# Side-chain substitutions in a minibinder against dermatopontin

A leucine sits on a short hydrophobic loop of dermatopontin from the snail Biomphalaria glabrata, with an acidic residue at each end of the loop. It belongs to the site covered here by a helical minibinder of 94 residues. All structures and outcomes below are computational predictions, and none comes from an experiment.

Target sequence: AYINLPGQPFDFQCPAGQVISRVSSVYDVLLEDRQWEFGCRTENVTQTCSTSGYANDFGLPLSYSCPGKKVLTGIRSYHDNQIEDRRFTFRCCDVMSKATTGCHVSEQVNQFNGPMLLEVSAGQAIKGAISQHDVAFEDRVWKFKLCK

Starting binder: DPLLEEAEKLKTLQKNLLKIDGEVISDEQKKEVDSLFDEYEKARKEGDVEKQRDVLLEIKLKLKTYHRQTPAWKKAKTEKERQDVKLFYIKDHN

That leucine, target Leu30, meets binder helices 1 and 3, while helix 5 lies against the target loops bearing Ile83 and Val135. Each step alters the template, meaning the best design so far, and is compared with it.

## Step 1: Ile90 to Tyr

Changing binder Ile90 to Tyr scores level with the template and is not kept. The isoleucine, on helix 5, rests against target Gln82, whereas tyrosine finds no lasting partner. That contact seems to contribute little.

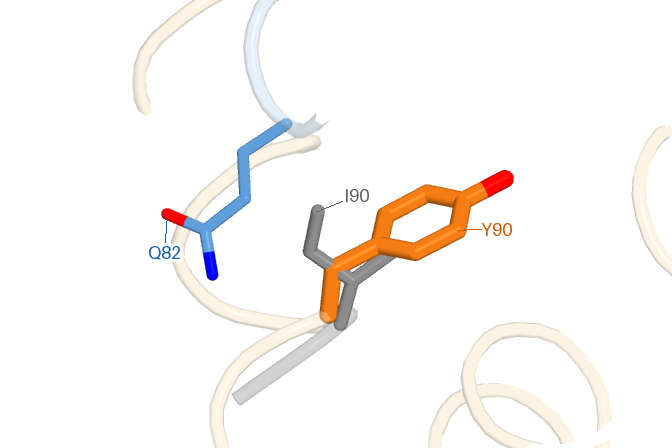
Ile90 to Tyr beside target Gln82, with the old side chain gray, the new one orange and the target blue. Each close-up shows one of several predicted models, with close polar atoms joined by dashes; the text goes by what most predictions agree on, which may be fewer bonds.

## Step 2: Glu6 to Phe

Replacing binder Glu6 with Phe is computed to be strongly unfavorable. The glutamate, on helix 1, packs against target Leu30, close to the like charges of Glu32 and Glu84. Phenylalanine removes that charge, but the binder can no longer be placed reliably, perhaps because the ring is too bulky.

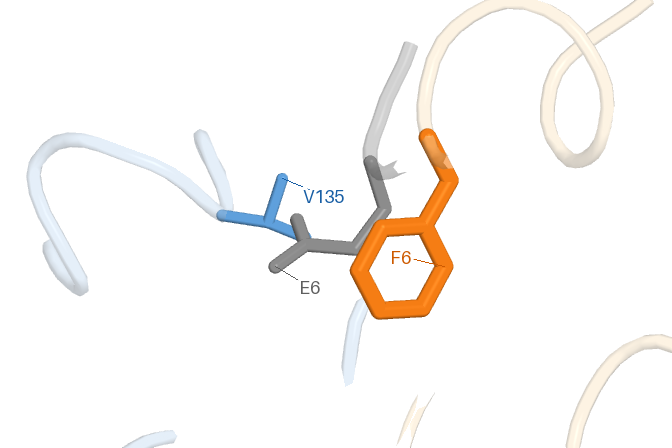
Glu6 to Phe with target Val135, the old binder overlaid on the new pose.

## Step 3: Leu56 to Tyr

With Leu56 changed to Tyr, the binder scores far below the template. This helix 3 leucine makes a hydrophobic contact with target Leu30. Tyrosine leaves the pose uncertain, suggesting that a larger, polar-tipped ring fits poorly here.

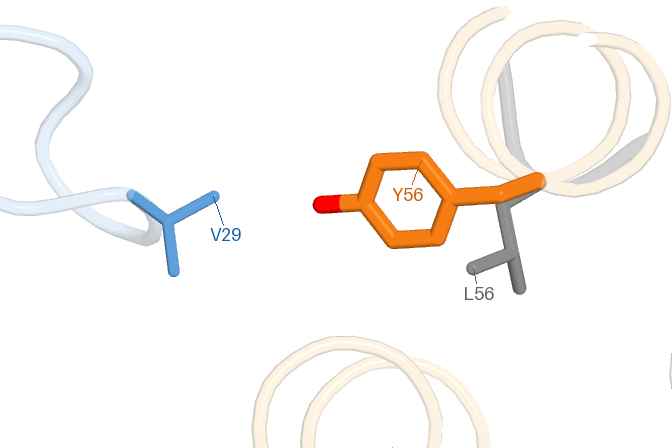
Leu56 to Tyr with target Val29, the old binder overlaid on the new pose.

## Step 4: Glu79 to Gln and Leu87 to Tyr

Together, Glu79 to Gln and Leu87 to Tyr on binder helix 5 are computed to be unfavorable. Glutamine keeps hydrogen bonds to target His133 and the Val135 backbone while removing a negative charge beside Asp134. Tyrosine only grazes target Gln82, where leucine packed against both Gln82 and Ile83. That loss may outweigh new contacts elsewhere with target Gly59, Asn81 and Ala136, but neither substitution is tested alone.

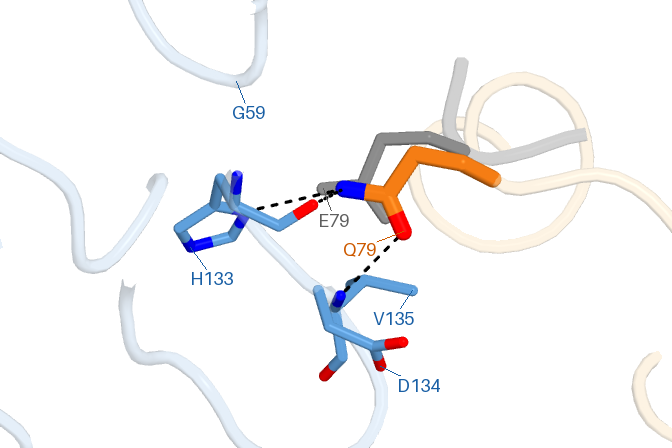
Glu79 to Gln with target Gly59, His133, Asp134 and Val135.

## Step 5: Phe37 to Leu and Glu79 to Asp

The binder carrying Phe37 to Leu and Glu79 to Asp scores about even with the template, which stays. Position 37, on helix 2, has no stable target contact either way. The shorter aspartate loses the hydrogen bond to target His133 but retains the Val135 backbone bond and the like charge near Asp134.

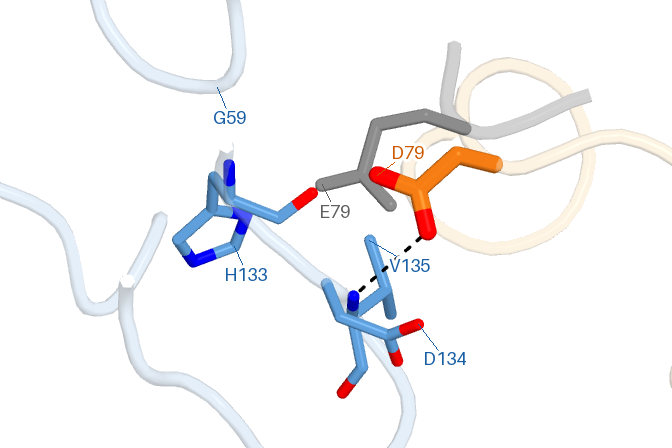
Glu79 to Asp with target Gly59, His133, Asp134 and Val135.

## Step 6: Pro2 to Ala

Binder Pro2 to Ala is computed to be neutral and is set aside. At the start of helix 1, either small nonpolar side chain touches target Leu31.

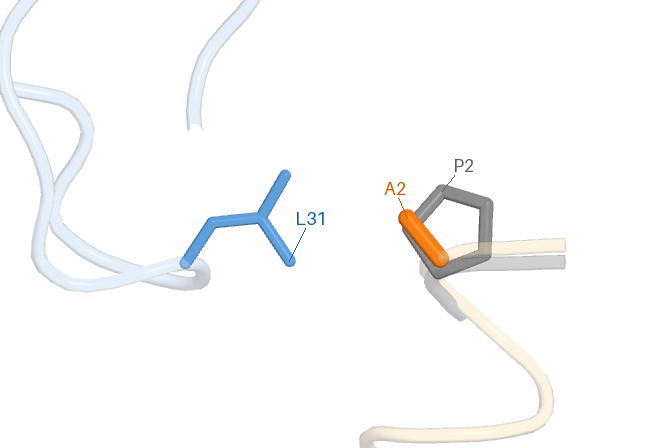
Pro2 to Ala beside target Leu31.

## Step 7: Val55 to Phe

Substituting Phe for binder Val55 scores slightly above the template and is carried forward. Neither side chain at this helix 3 position holds a target contact, so the contacts do not explain the gain.

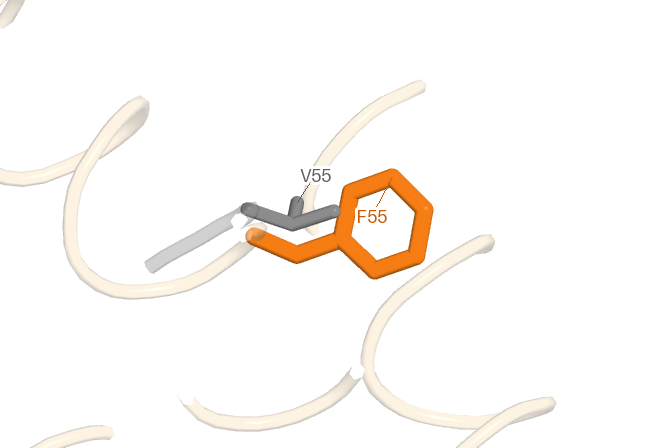
Val55 to Phe, with no target residue near enough to draw.

## Step 8: Gln29 to Asp and Glu79 to Asn

Pairing binder Gln29 to Asp with Glu79 to Asn scores on a par with the template, and neither is retained. Position 29, on helix 2, stays out of steady contact. Asparagine sheds the charge near target Asp134 and hydrogen bonds to the backbone of Gly59, His133 and Val135, yet the pair brings no net benefit.

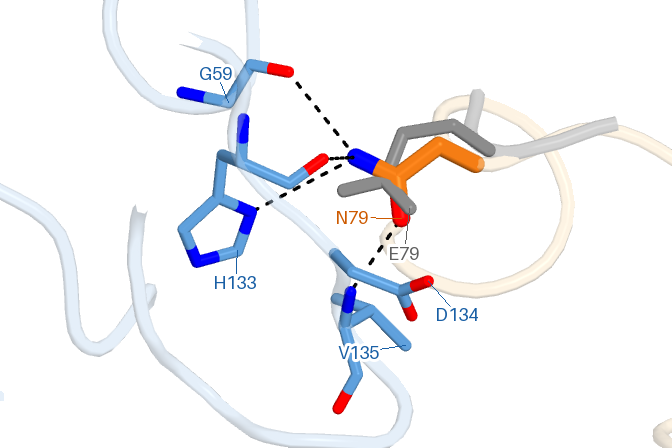
Glu79 to Asn with target Gly59, His133, Asp134 and Val135.

## Step 9: Ile90 to Leu

Binder Ile90 to Leu is computed to make little difference, so the template stands. The two isomers both lean on target Gln82, as one might expect of so conservative a substitution.

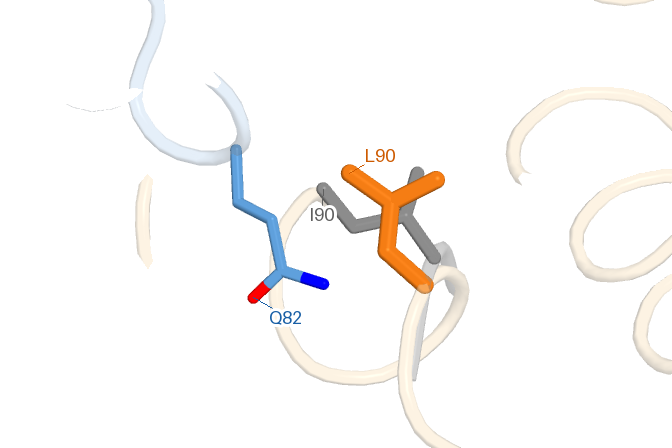
Ile90 to Leu beside target Gln82.

## Step 10: Lys60 to Trp

A change from Lys60 to Trp in the binder scores far below the template. From helix 3, lysine forms a salt bridge with target Glu32 and a hydrogen bond to the Leu30 backbone. Tryptophan yields no dependable pose, plausibly because it removes the complementary charge and adds bulk.

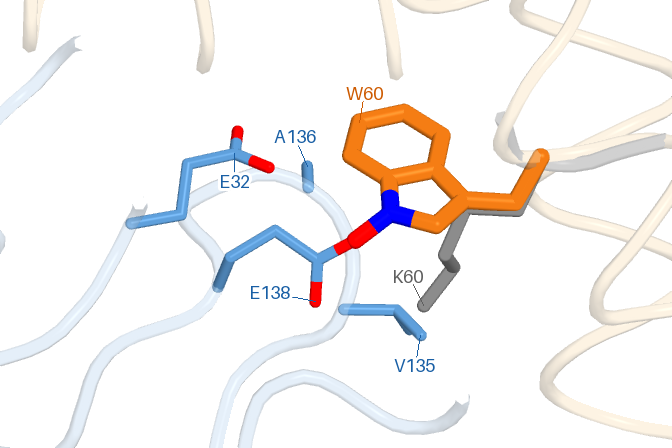
Lys60 to Trp with target Glu32, Val135, Ala136 and Glu138, the old binder overlaid on the new pose.

## Step 11: Glu79 to Asn and Ile90 to Leu

Combining binder Glu79 to Asn with Ile90 to Leu is computed to be slightly favorable, and both join the template. Asparagine bonds to the backbone of target His133 and Val135 without placing a negative charge by Asp134, while leucine only brushes Gln82. Each substitution appears earlier in a neutral step, so neither can take sole credit.

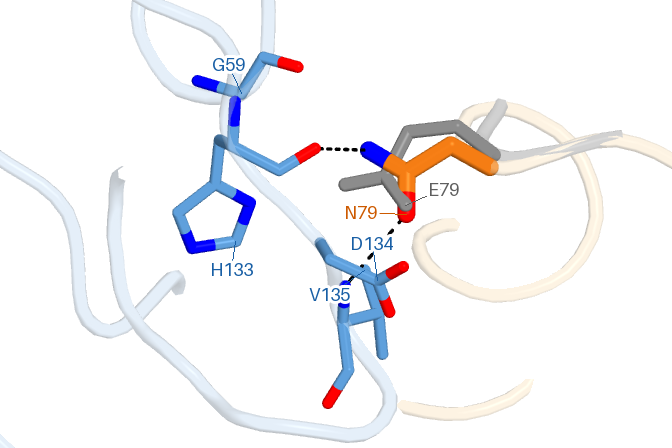
Glu79 to Asn among target Gly59, His133, Asp134 and Val135.

## Step 12: Leu90 to Gln

Turning binder Leu90 to Gln scores much like the template, and leucine stays. Both side chains make only glancing contact with target Gln82, which may be why polarity matters little here.

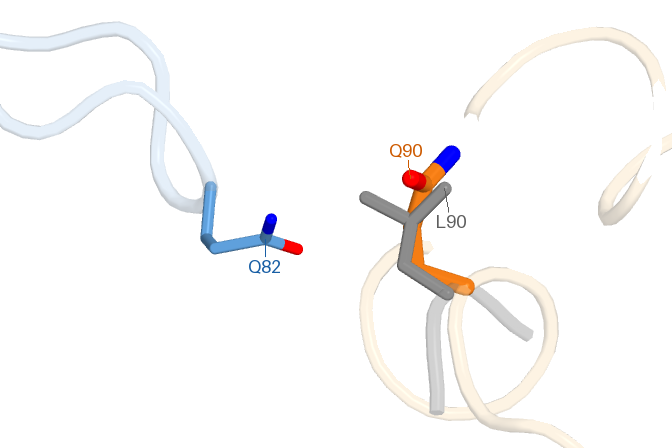
Leu90 to Gln beside target Gln82.

## Step 13: Gln83 to Ile

Binder Gln83 to Ile scores above the template and is adopted. On helix 5, the template's glutamine packs against target Val135 alone, whereas isoleucine also reaches target Gly59, Ile83 and His133. A branched hydrophobic side chain probably fills this largely nonpolar space better. Elsewhere, binder Lys64 gains a salt bridge to target Glu138 and binder Asn79 a hydrogen bond to target His133, while binder Glu5 loses its bond to target Asn81.

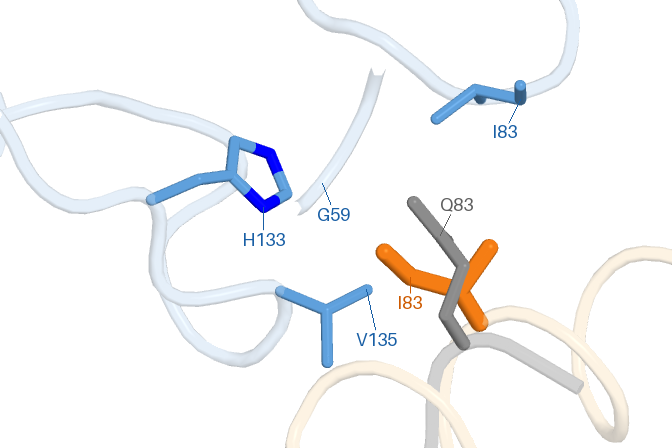
Binder Gln83 to Ile with target Gly59, Ile83, His133 and Val135.

## Step 14: Asp27 to Pro

Exchanging binder Asp27 for Pro is computed to be neutral and is not kept. This helix 2 position has no persistent contact with the target before or after.

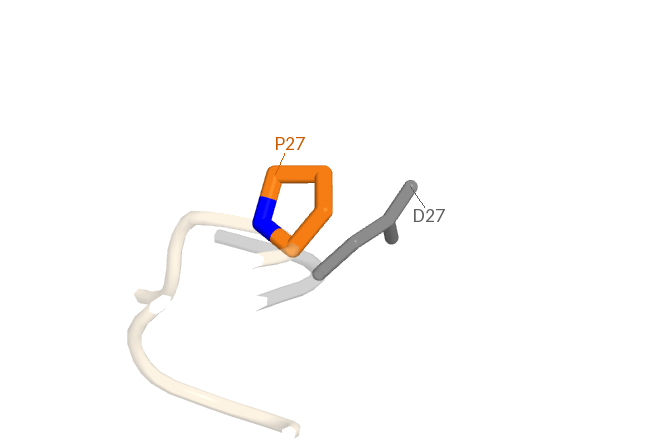
Asp27 to Pro, with no target residue near enough to draw.

## Step 15: Asn79 to His

Binder Asn79 to His is computed to be highly unfavorable. Histidine still bonds to target His133 and the Gly59 backbone, but loses asparagine's bonds to the backbone of His133 and Val135. Binder Ile83 also loses its packing against target Gly59 and Ile83, so the ring may disturb its neighbor's fit.

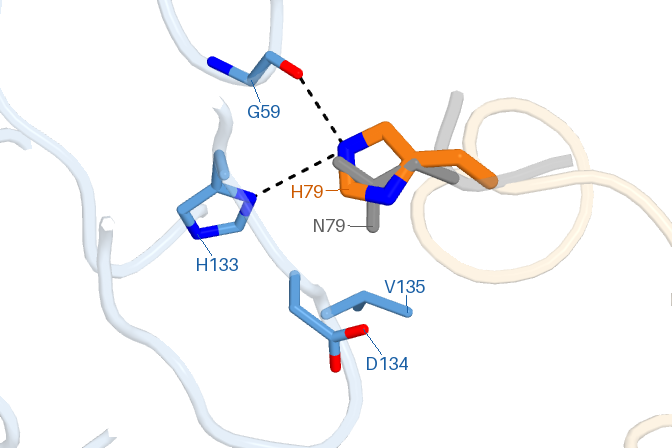
Asn79 to His with target Gly59, His133, Asp134 and Val135.

## Step 16: Arg53 to Val

With Arg53 changed to Val, the binder scores far below the template. Valine on helix 3 still touches target Leu30 but cannot replace arginine's salt bridge to Asp28, and binder Leu56 loses contact with target Leu30. Nonpolar contact alone seems insufficient at this position.

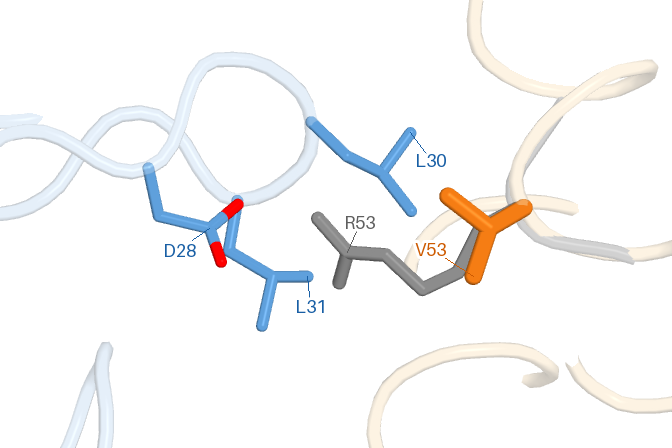
Arg53 to Val with target Asp28, Leu30 and Leu31.

## The design with Val55 to Phe, Glu79 to Asn, Gln83 to Ile and Ile90 to Leu

The best design is the template from step 13. It scores far above the starting binder, and its interface is predicted with confidence.

Final binder: DPLLEEAEKLKTLQKNLLKIDGEVISDEQKKEVDSLFDEYEKARKEGDVEKQRDFLLEIKLKLKTYHRQTPAWKKAKTNKERIDVKLFYLKDHN

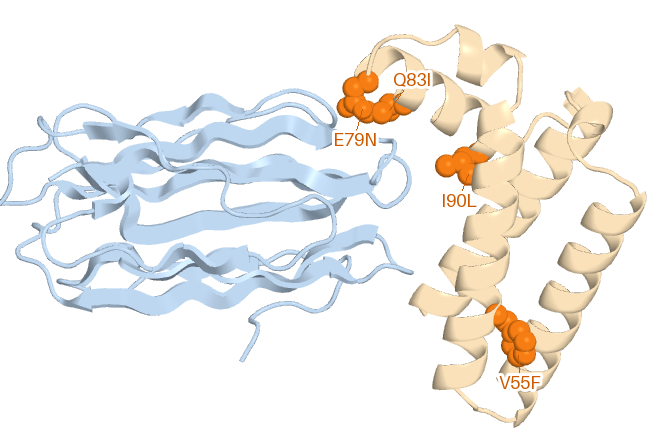
The final complex, with the target pale blue, the binder pale orange and the substituted side chains as orange spheres.

## What this target wants from a binder

The predictions favor aliphatic packing around target Leu30, supplied by binder Leu56 and Leu57, with long positive side chains meeting the site's acids. Binder Arg53 pairs with target Asp28 and binder Lys60 with target Glu32, and the replacement tried at each is very costly. Binder Lys9, Lys64 and Lys86 form further salt bridges, though these, like Leu57, are untested.

On helix 5, the predictions favor a branched hydrophobic residue at position 83, between target Ile83 and Val135. At position 79 they lean toward a compact polar side chain that reaches the target backbone, such as asparagine. Binder positions 2, 27 and 90 tolerate the substitutions tried. The changes to avoid are large aromatics at binder positions 6, 56 and 60, histidine at 79, and a short, uncharged residue at 53.